# Substitutions in a nanobody against a Methanosarcinales protein

The target is a response regulatory domain-containing protein from Methanosarcinales.

Target sequence: MTRHILIADDEPDIRELMAMFIGACDDDIETHIAENGEIAFEMYRQLAEGGARPDVVIMDLRMPVMDGIEATEKIIGDCPDAKVYVVTAYSDPGLIEEAMNAGAEDVVNKTTGFGEIAEMVRCALES

Starting nanobody, numbered sequentially like the target: QVQLVESGGGLVQAGGSLRLSCAASRRSDLLVDMAWFRQAPGKEREFVAKINWYGDRTTYGDSVKGRFTISRDNAEYLVYLQMDSLKPEDTAVYYCAALYVERYGGRPRLIEYWGQGTQVTVSS

Predicted complex (target, then binder):
């Protein structure tokens, strides 16, 4: 069964690296790319309507147009069962708290490593 | 190793302006973005502004949007923070930060570098 992962990050190189590492975890993973929170929310809805609801969302926080806090709120508001993991650089405690209050499953620093982020996704898919 | 050097801090009257600058050491590693953060006494560090290094995509903290402008000079690995309409609440140590993609044993990894900070004081 194909598992769907939505990756939102405003930096192309980071999106590409995350998709590469996450996609390498399993032949049955399909990754979907959004460059900001607005596109992430729109894509989530369209995938869900099309029967390919994302099993996990990887959400950057500091993005132009719509940040990850707002995008997380909108996704969770539409789909309370959505699994959104916030993955961000330059972490600060206040922004982490806001992300958790918005409904994120967890907040992880991007510097933890792409392999480690991919393993987090793999574990989330098993639960 | 990347070294970040901030400059341009100082004392200014409310309503005034300052321009901060941050110089990064030149590196062959991929620079992803640069950012400004600030920390006032007794408060947590606060996001101010970010600029993606390739492309003019900028992001601002709510408290500074409309008053501060981040910009860059790609050729010199410099980032600037133009601070207008300054308020006493903007008083803080301002830190420059940078995010790089670096390889360790052939595996790419993101690394954060931080400057030592520059003091900005806005008098009422």
């Amino acid at each position: 069964m194909t598992r769907h992962i939505l990756i939102a990050d405003d930096e192309p190189d980071i999106r590409e690296l995350m998709a590469m590492f996450i996609g390498a975890c399993d032949d049955d993973i399909e990754t979907h790319i959004a460059e900001n929170g607005e596109i992430a929310f729109e894509m989530y809805r369209q995938l869900a309507e099309g029967g390919a609801r994302p099993d996990v969302v990887i959400m950057d926080l500091r993005m132009p147009v719509m940040d990850g806090i707002e995008a997380t709120e909108k996704i969770i508001g539409d789909c309370p069962d959505a699994k959104v993991y916030v993955v961000t650089a330059y972490s600060d405690p206040g922004l982490i708290e806001e992300a958790m209050n918005a409904g994120a499953e967890d907040v992880v620093n991007k510097t933890t490593g792409f392999g480690e982020i991919a393993e987090m996704v793999r574990c989330a898919l098993e639960s | 190793q990347v070294q970040l050097v901030e400059s341009g801090g100082g004392l200014v009257q409310a309503g005034g302006s300052l321009r901060l600058s941050c110089a990064a050491s030149r590196r062959s590693d991929l620079l992803v973005d640069m950012a400004w953060f600030r920390q006032a006494p007794g408060k947590e560090r606060e996001f101010v502004a970010k600029i993606n290094w390739y492309g003019d995509r900028t992001t601002y903290g709510d408290s500074v949007k409309g008053r501060f402008t981040i910009s860059r000079d790609n050729a010199e690995y410099l980032v600037y923070l133009q601070m207008d309409s300054l308020k006493p609440e903007d008083t803080a140590v301002y830190y420059c930060a940078a995010l790089y993609v670096e390889r360790y044993g052939g595996r790419p990894r993101l690394i954060e570098y931080w400057g030592q900070g520059t003091q900005v004081t806005v008098s009422s």

All structures and effects on binding here are computational predictions, not measurements.

## R109K

Problem: Binder R109, in CDR3, grazes target T111, G113 and F114. How does R109K change predicted affinity?

Solution: It probably leaves it unchanged, so the starting design remains the running best. Lysine keeps the positive charge and only brushes target T111, T112 and F114.

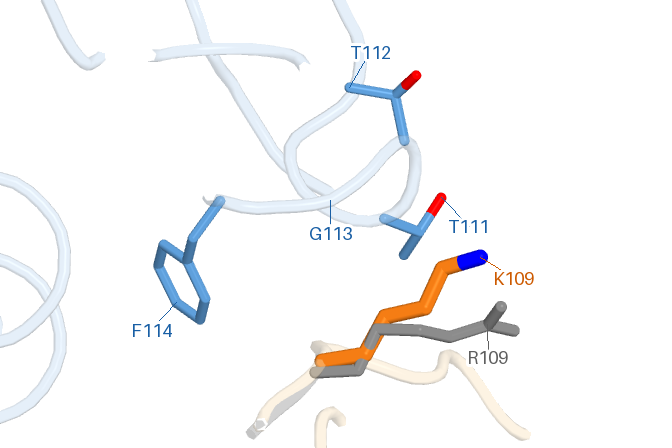
R109K beside target T111, T112, G113 and F114, with the old side chain gray, the new one orange and the target's residues blue. In every panel, a dashed line is a polar contact in that particular model; the description keeps to bonds found in a majority of the models.

## N52I

Problem: Binder N52, in CDR2, hydrogen-bonds to target D10 and E11. Is predicted binding impaired by N52I?

Solution: Not at all; it is enhanced, and N52I joins the running best. Isoleucine rests against the same acidic loop residues, while binder V101 gains contact with target L17. Asparagine's hydrogen bonds appear dispensable.

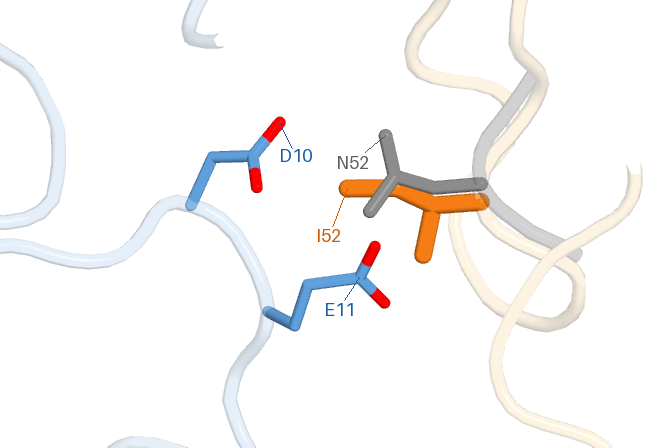
N52I beside target D10 and E11.

## A98K

Problem: Binder A98, in CDR3, lightly touches target Y90. Where does the A98K mutant land relative to the running best?

Solution: Far below it in predicted binding, and it is dropped. No reliable pose emerges, though a long, charged side chain may crowd the binder residues surrounding target Y90.

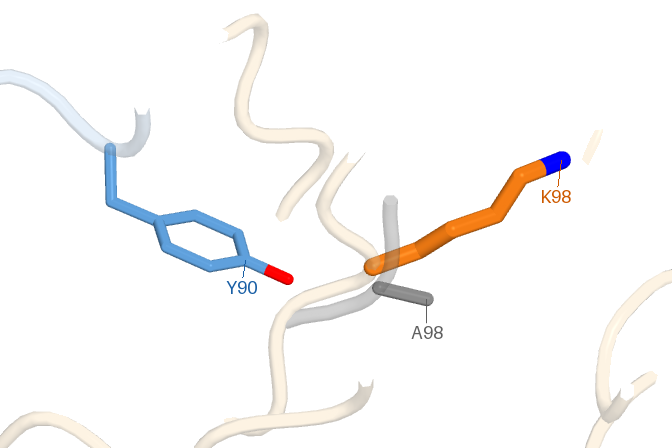
A98K overlaid on the earlier design's pose, beside target Y90.

## R109K with I52 in place

Problem: Binder R109 now just skims target F114. What is R109K likely to do to binding in this background?

Solution: Likely nothing, and arginine stays. Lysine makes only glancing contact with target T111 and T112, suggesting that either basic residue serves at this peripheral position.

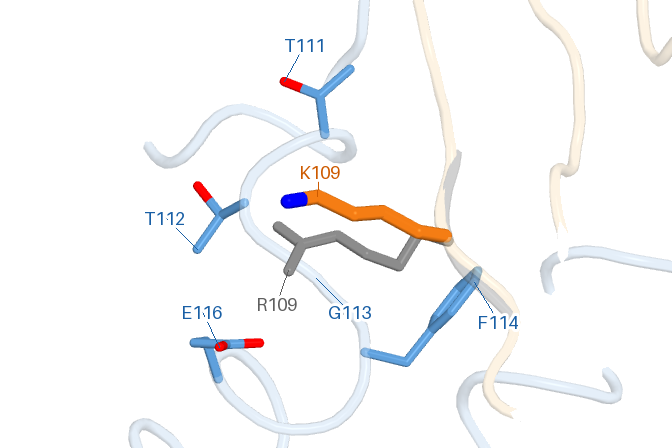
R109K beside target T111, T112, G113, F114 and E116.

## D33E

Problem: Binder D33, in CDR1, hydrogen-bonds to target Y90 and lies against the similarly charged target E11. Does D33E reduce predicted binding?

Solution: No, it increases it, and D33E is carried forward. Glutamate keeps the hydrogen bond and packs against target Y90, with its charge now near target D10. Its extra methylene may give a better reach to the tyrosine.

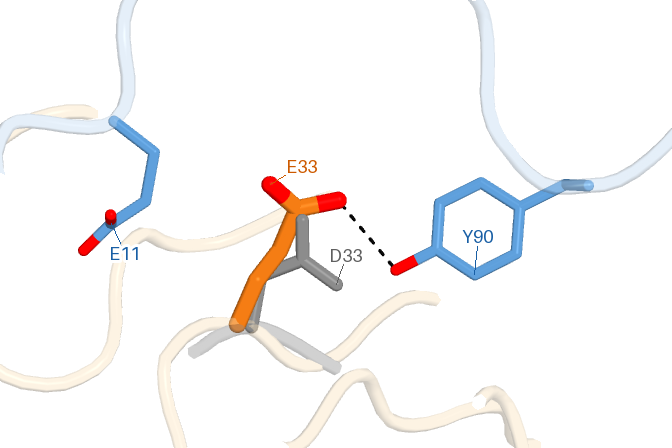
D33E beside target E11 and Y90.

## I52G

Problem: Binder I52 rests on target D10 and E11. Hypothetically, would I52G make binding worse or better?

Solution: Neither, by prediction, so isoleucine stays. Glycine hardly reaches target E11, but binder R57 regains a salt bridge to it and a hydrogen bond to the target D10 backbone. Either these compensate, or isoleucine's packing matters little.

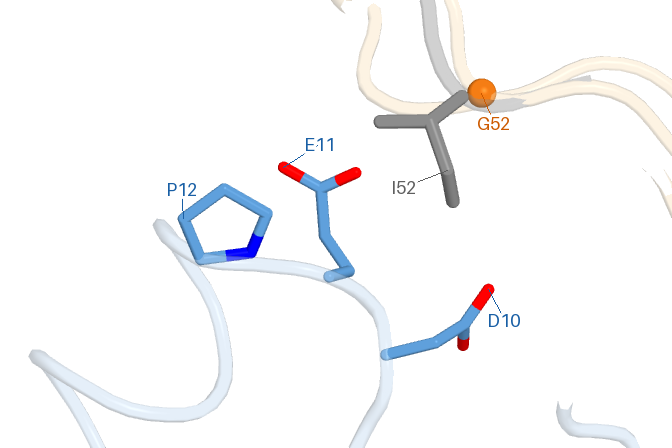
I52G beside target D10, E11 and P12.

## I52E

Problem: Binder I52 offers a hydrocarbon surface to target D10 and E11. How does I52E change predicted affinity?

Solution: It probably lowers it sharply, and the mutant is discarded. Glutamate touches target P12 and brings its negative charge close to target E11, as binder E33 now also does. Repulsion is the likely cost.

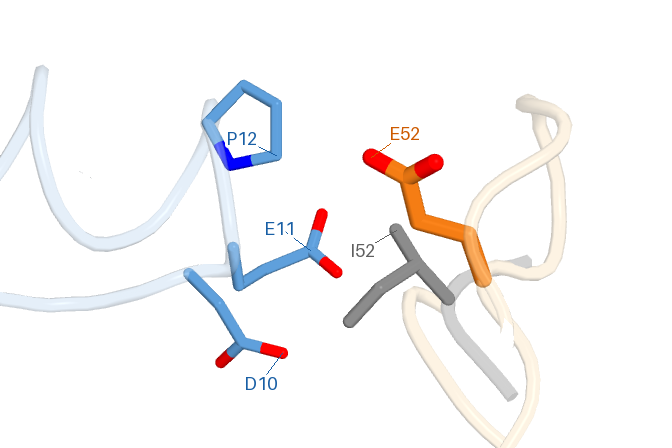
I52E beside target D10, E11 and P12.

## E33I

Problem: Binder E33 sits near target D10, touching and hydrogen-bonding to target Y90. Is predicted binding impaired by E33I?

Solution: Yes, severely, so glutamate stays. The mutant has no dependable pose. Isoleucine removes a like-charge pairing but cannot hydrogen-bond to the tyrosine, which may matter more.

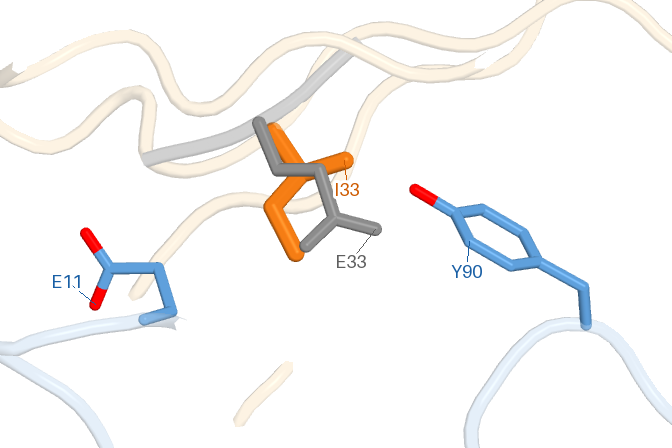
E33I overlaid on the earlier design's pose, beside target E11 and Y90.

## T59V

Problem: Binder T59, in CDR2, brushes target D10, M63 and P64. Where does the T59V mutant land relative to the running best?

Solution: On par in predicted binding, and threonine is retained. Valine, similar in shape but nonpolar, settles against target R62, M63 and P64, yet this closer contact brings no evident benefit.

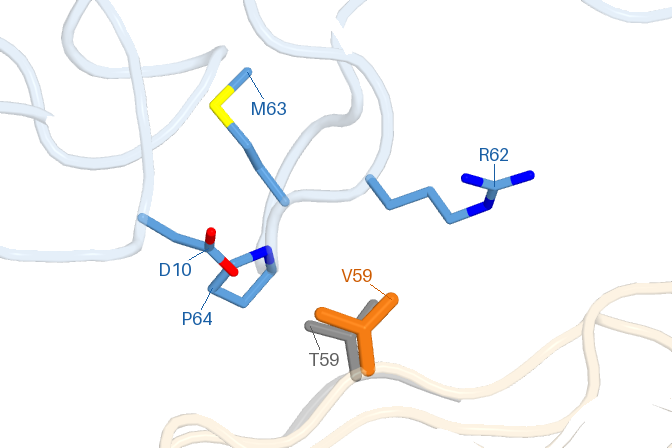
T59V beside target D10, R62, M63 and P64.

## L30T

Problem: Binder L30, in CDR1, leans on target D13. What is L30T likely to do to binding?

Solution: Likely nothing, and the running best stands. Threonine makes no consistent contact with the target, so leucine's contact with the charged aspartate probably contributes little.

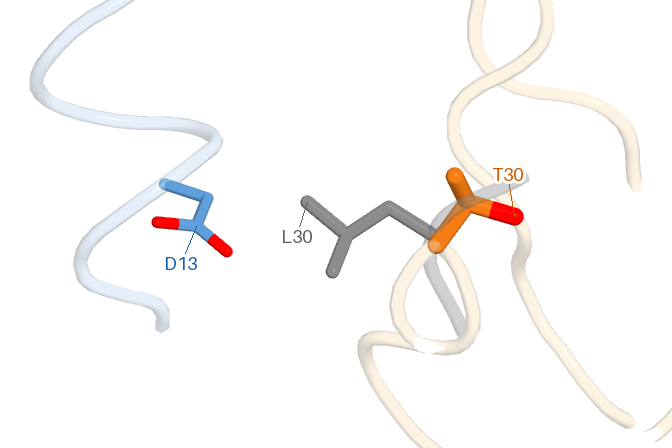
L30T beside target D13.

## E33V

Problem: Binder E33 reaches past target D10 to hydrogen-bond with target Y90. Does E33V reduce predicted binding?

Solution: Yes, greatly, and the substitution is rejected. Again no trustworthy pose forms. Valine, like isoleucine, is branched and nonpolar, suggesting that this site needs a hydrogen-bonding tip.

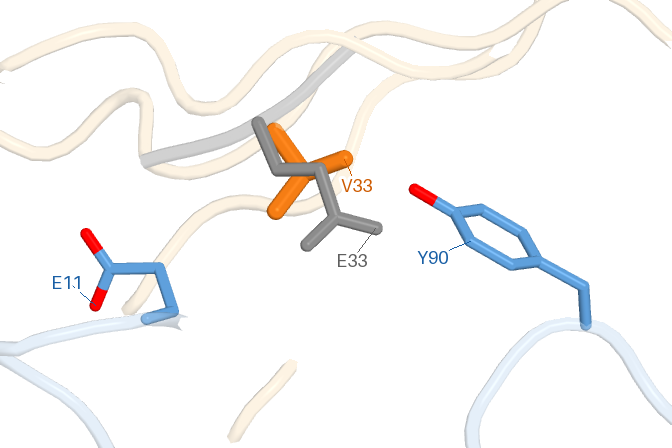
E33V overlaid on the earlier design's pose, beside target E11 and Y90.

## L99F

Problem: Binder L99, in CDR3, nestles against target A89 and Y90. Hypothetically, would L99F make binding worse or better?

Solution: Much worse, by prediction, so leucine stays. The pose is too uncertain to read contacts from, but a rigid aromatic ring may be too bulky for the space leucine fills.

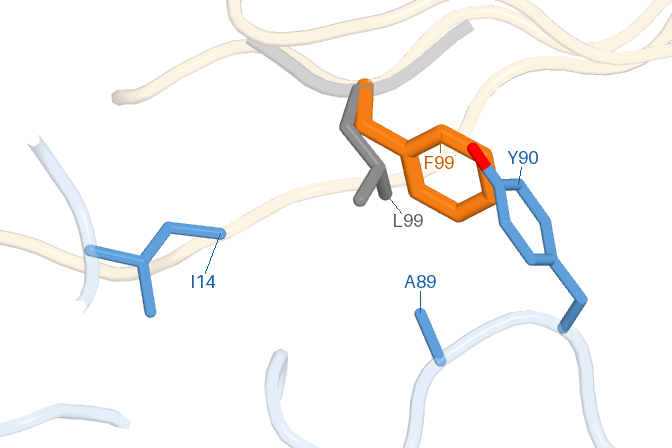
L99F overlaid on the earlier design's pose, beside target I14, A89 and Y90.

## L110V

Problem: Binder L110, in CDR3, packs against target I14, K110, T111 and F114. How does L110V change predicted affinity?

Solution: It probably raises it, and L110V enters the running best. Valine gives up target T111 but keeps the other partners. Binder R103 now meets target L17, and binder R107 forms a salt bridge with target E116. The smaller side chain may let CDR3 settle more favorably.

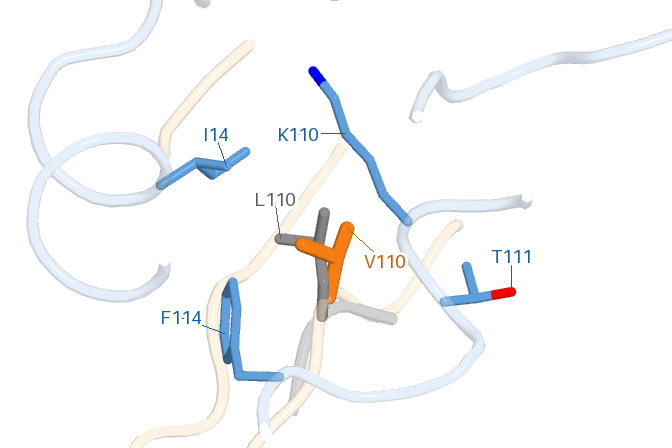
L110V beside target I14, K110, T111 and F114.

## I52R

Problem: Binder I52 still lies against the acidic target residues D10 and E11. Is predicted binding impaired by I52R?

Solution: Yes, and isoleucine is kept. Arginine touches target P12 and hydrogen-bonds to the target D10 backbone, a bond that binder R57 loses, but it forms no salt bridge. Since glutamate also fares poorly, this position seems to disfavor long, charged side chains of either sign.

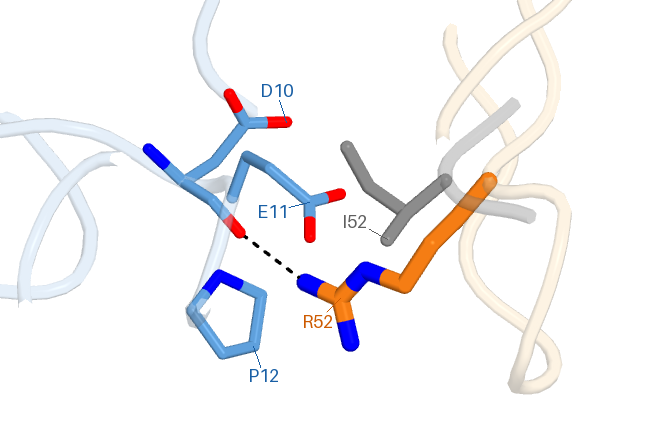
I52R beside target D10, E11 and P12.

## E33Q

Problem: Binder E33 hydrogen-bonds to target Y90 while close to the negative charge of target D10. Where does the E33Q mutant land relative to the running best?

Solution: Below it in predicted binding, so it is set aside. Glutamine keeps the hydrogen bond and removes the like-charge pairing, so the contacts do not explain the decline. A carboxylate may simply accept the tyrosine's hydrogen bond more strongly.

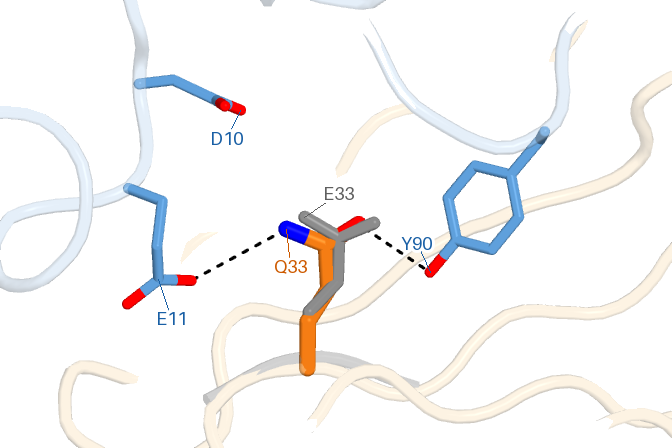
E33Q beside target D10, E11 and Y90.

## K50R

Problem: Binder K50, in CDR2, forms a salt bridge with target D10, lies along target R62 and hydrogen-bonds to its backbone. What is K50R likely to do to binding?

Solution: Likely diminish it, so lysine remains. Arginine makes the same contacts, leaving the cause unclear. Its broad guanidinium group may fit less well than lysine's compact tip.

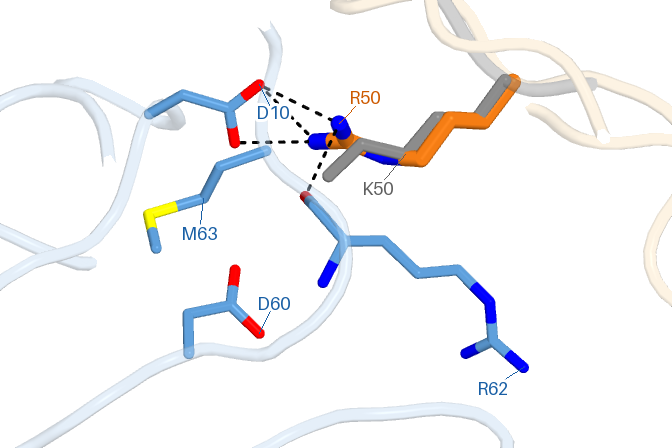
K50R beside target D10, D60, R62 and M63.

## V32R

Problem: Binder V32, in CDR1, touches target E11 and D13. Does V32R reduce predicted binding?

Solution: No, binding is expected to hold, but without a gain valine stays. Arginine keeps both partners, reaches target I14 and forms a salt bridge with target D13. Meanwhile, binder R107 loses its salt bridge to target E116 and binder R103 leaves target L17, possibly offsetting the new contacts.

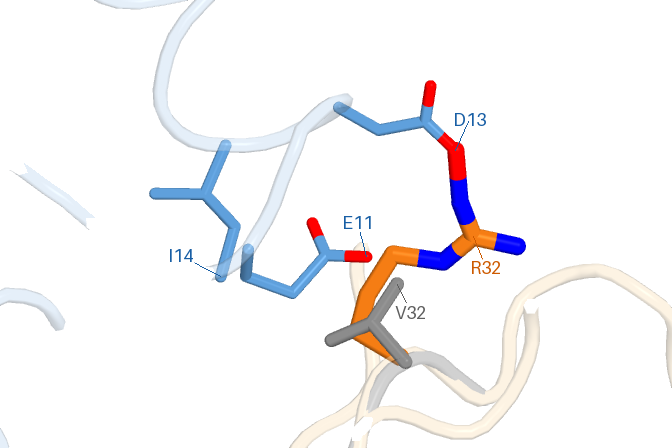
V32R beside target E11, D13 and I14.

## The best design

The best design overall carries D33E/N52I/L110V. Its predicted binding is far better than that of the starting nanobody, and its interface is modelled with confidence.

Final sequence: QVQLVESGGGLVQAGGSLRLSCAASRRSDLLVEMAWFRQAPGKEREFVAKIIWYGDRTTYGDSVKGRFTISRDNAEYLVYLQMDSLKPEDTAVYYCAALYVERYGGRPRVIEYWGQGTQVTVSS

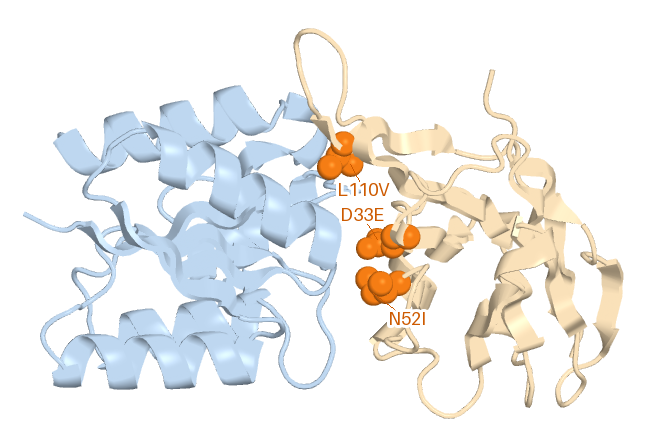
The whole final complex, with the target pale blue, the binder pale orange and the side chains that differ from the start as orange spheres.

## What this target wants from a binder

Target Y90 is the hub of the modelled interface, surrounded by binder A35, F37, A97, L99, E112 and W114. The predictions favor glutamate at binder position 33 as its hydrogen-bonding partner, ahead of aspartate or glutamine and far ahead of isoleucine or valine. They strongly disfavor enlarging binder A98 to lysine or L99 to phenylalanine.

At the acidic loop of target D10 and E11, they favor lysine over arginine at binder position 50. Binder position 52 does best with isoleucine or glycine, and charge of either sign is best avoided there.

Against target I14, K110 and F114, they favor the compact hydrophobic valine over leucine at binder position 110, with binder R103 and R107 forming salt bridges to target D13 and E116 nearby. Binder positions 30, 32, 59 and 109 tolerate the substitutions tried, but added packing or an extra salt bridge there brings no predicted gain.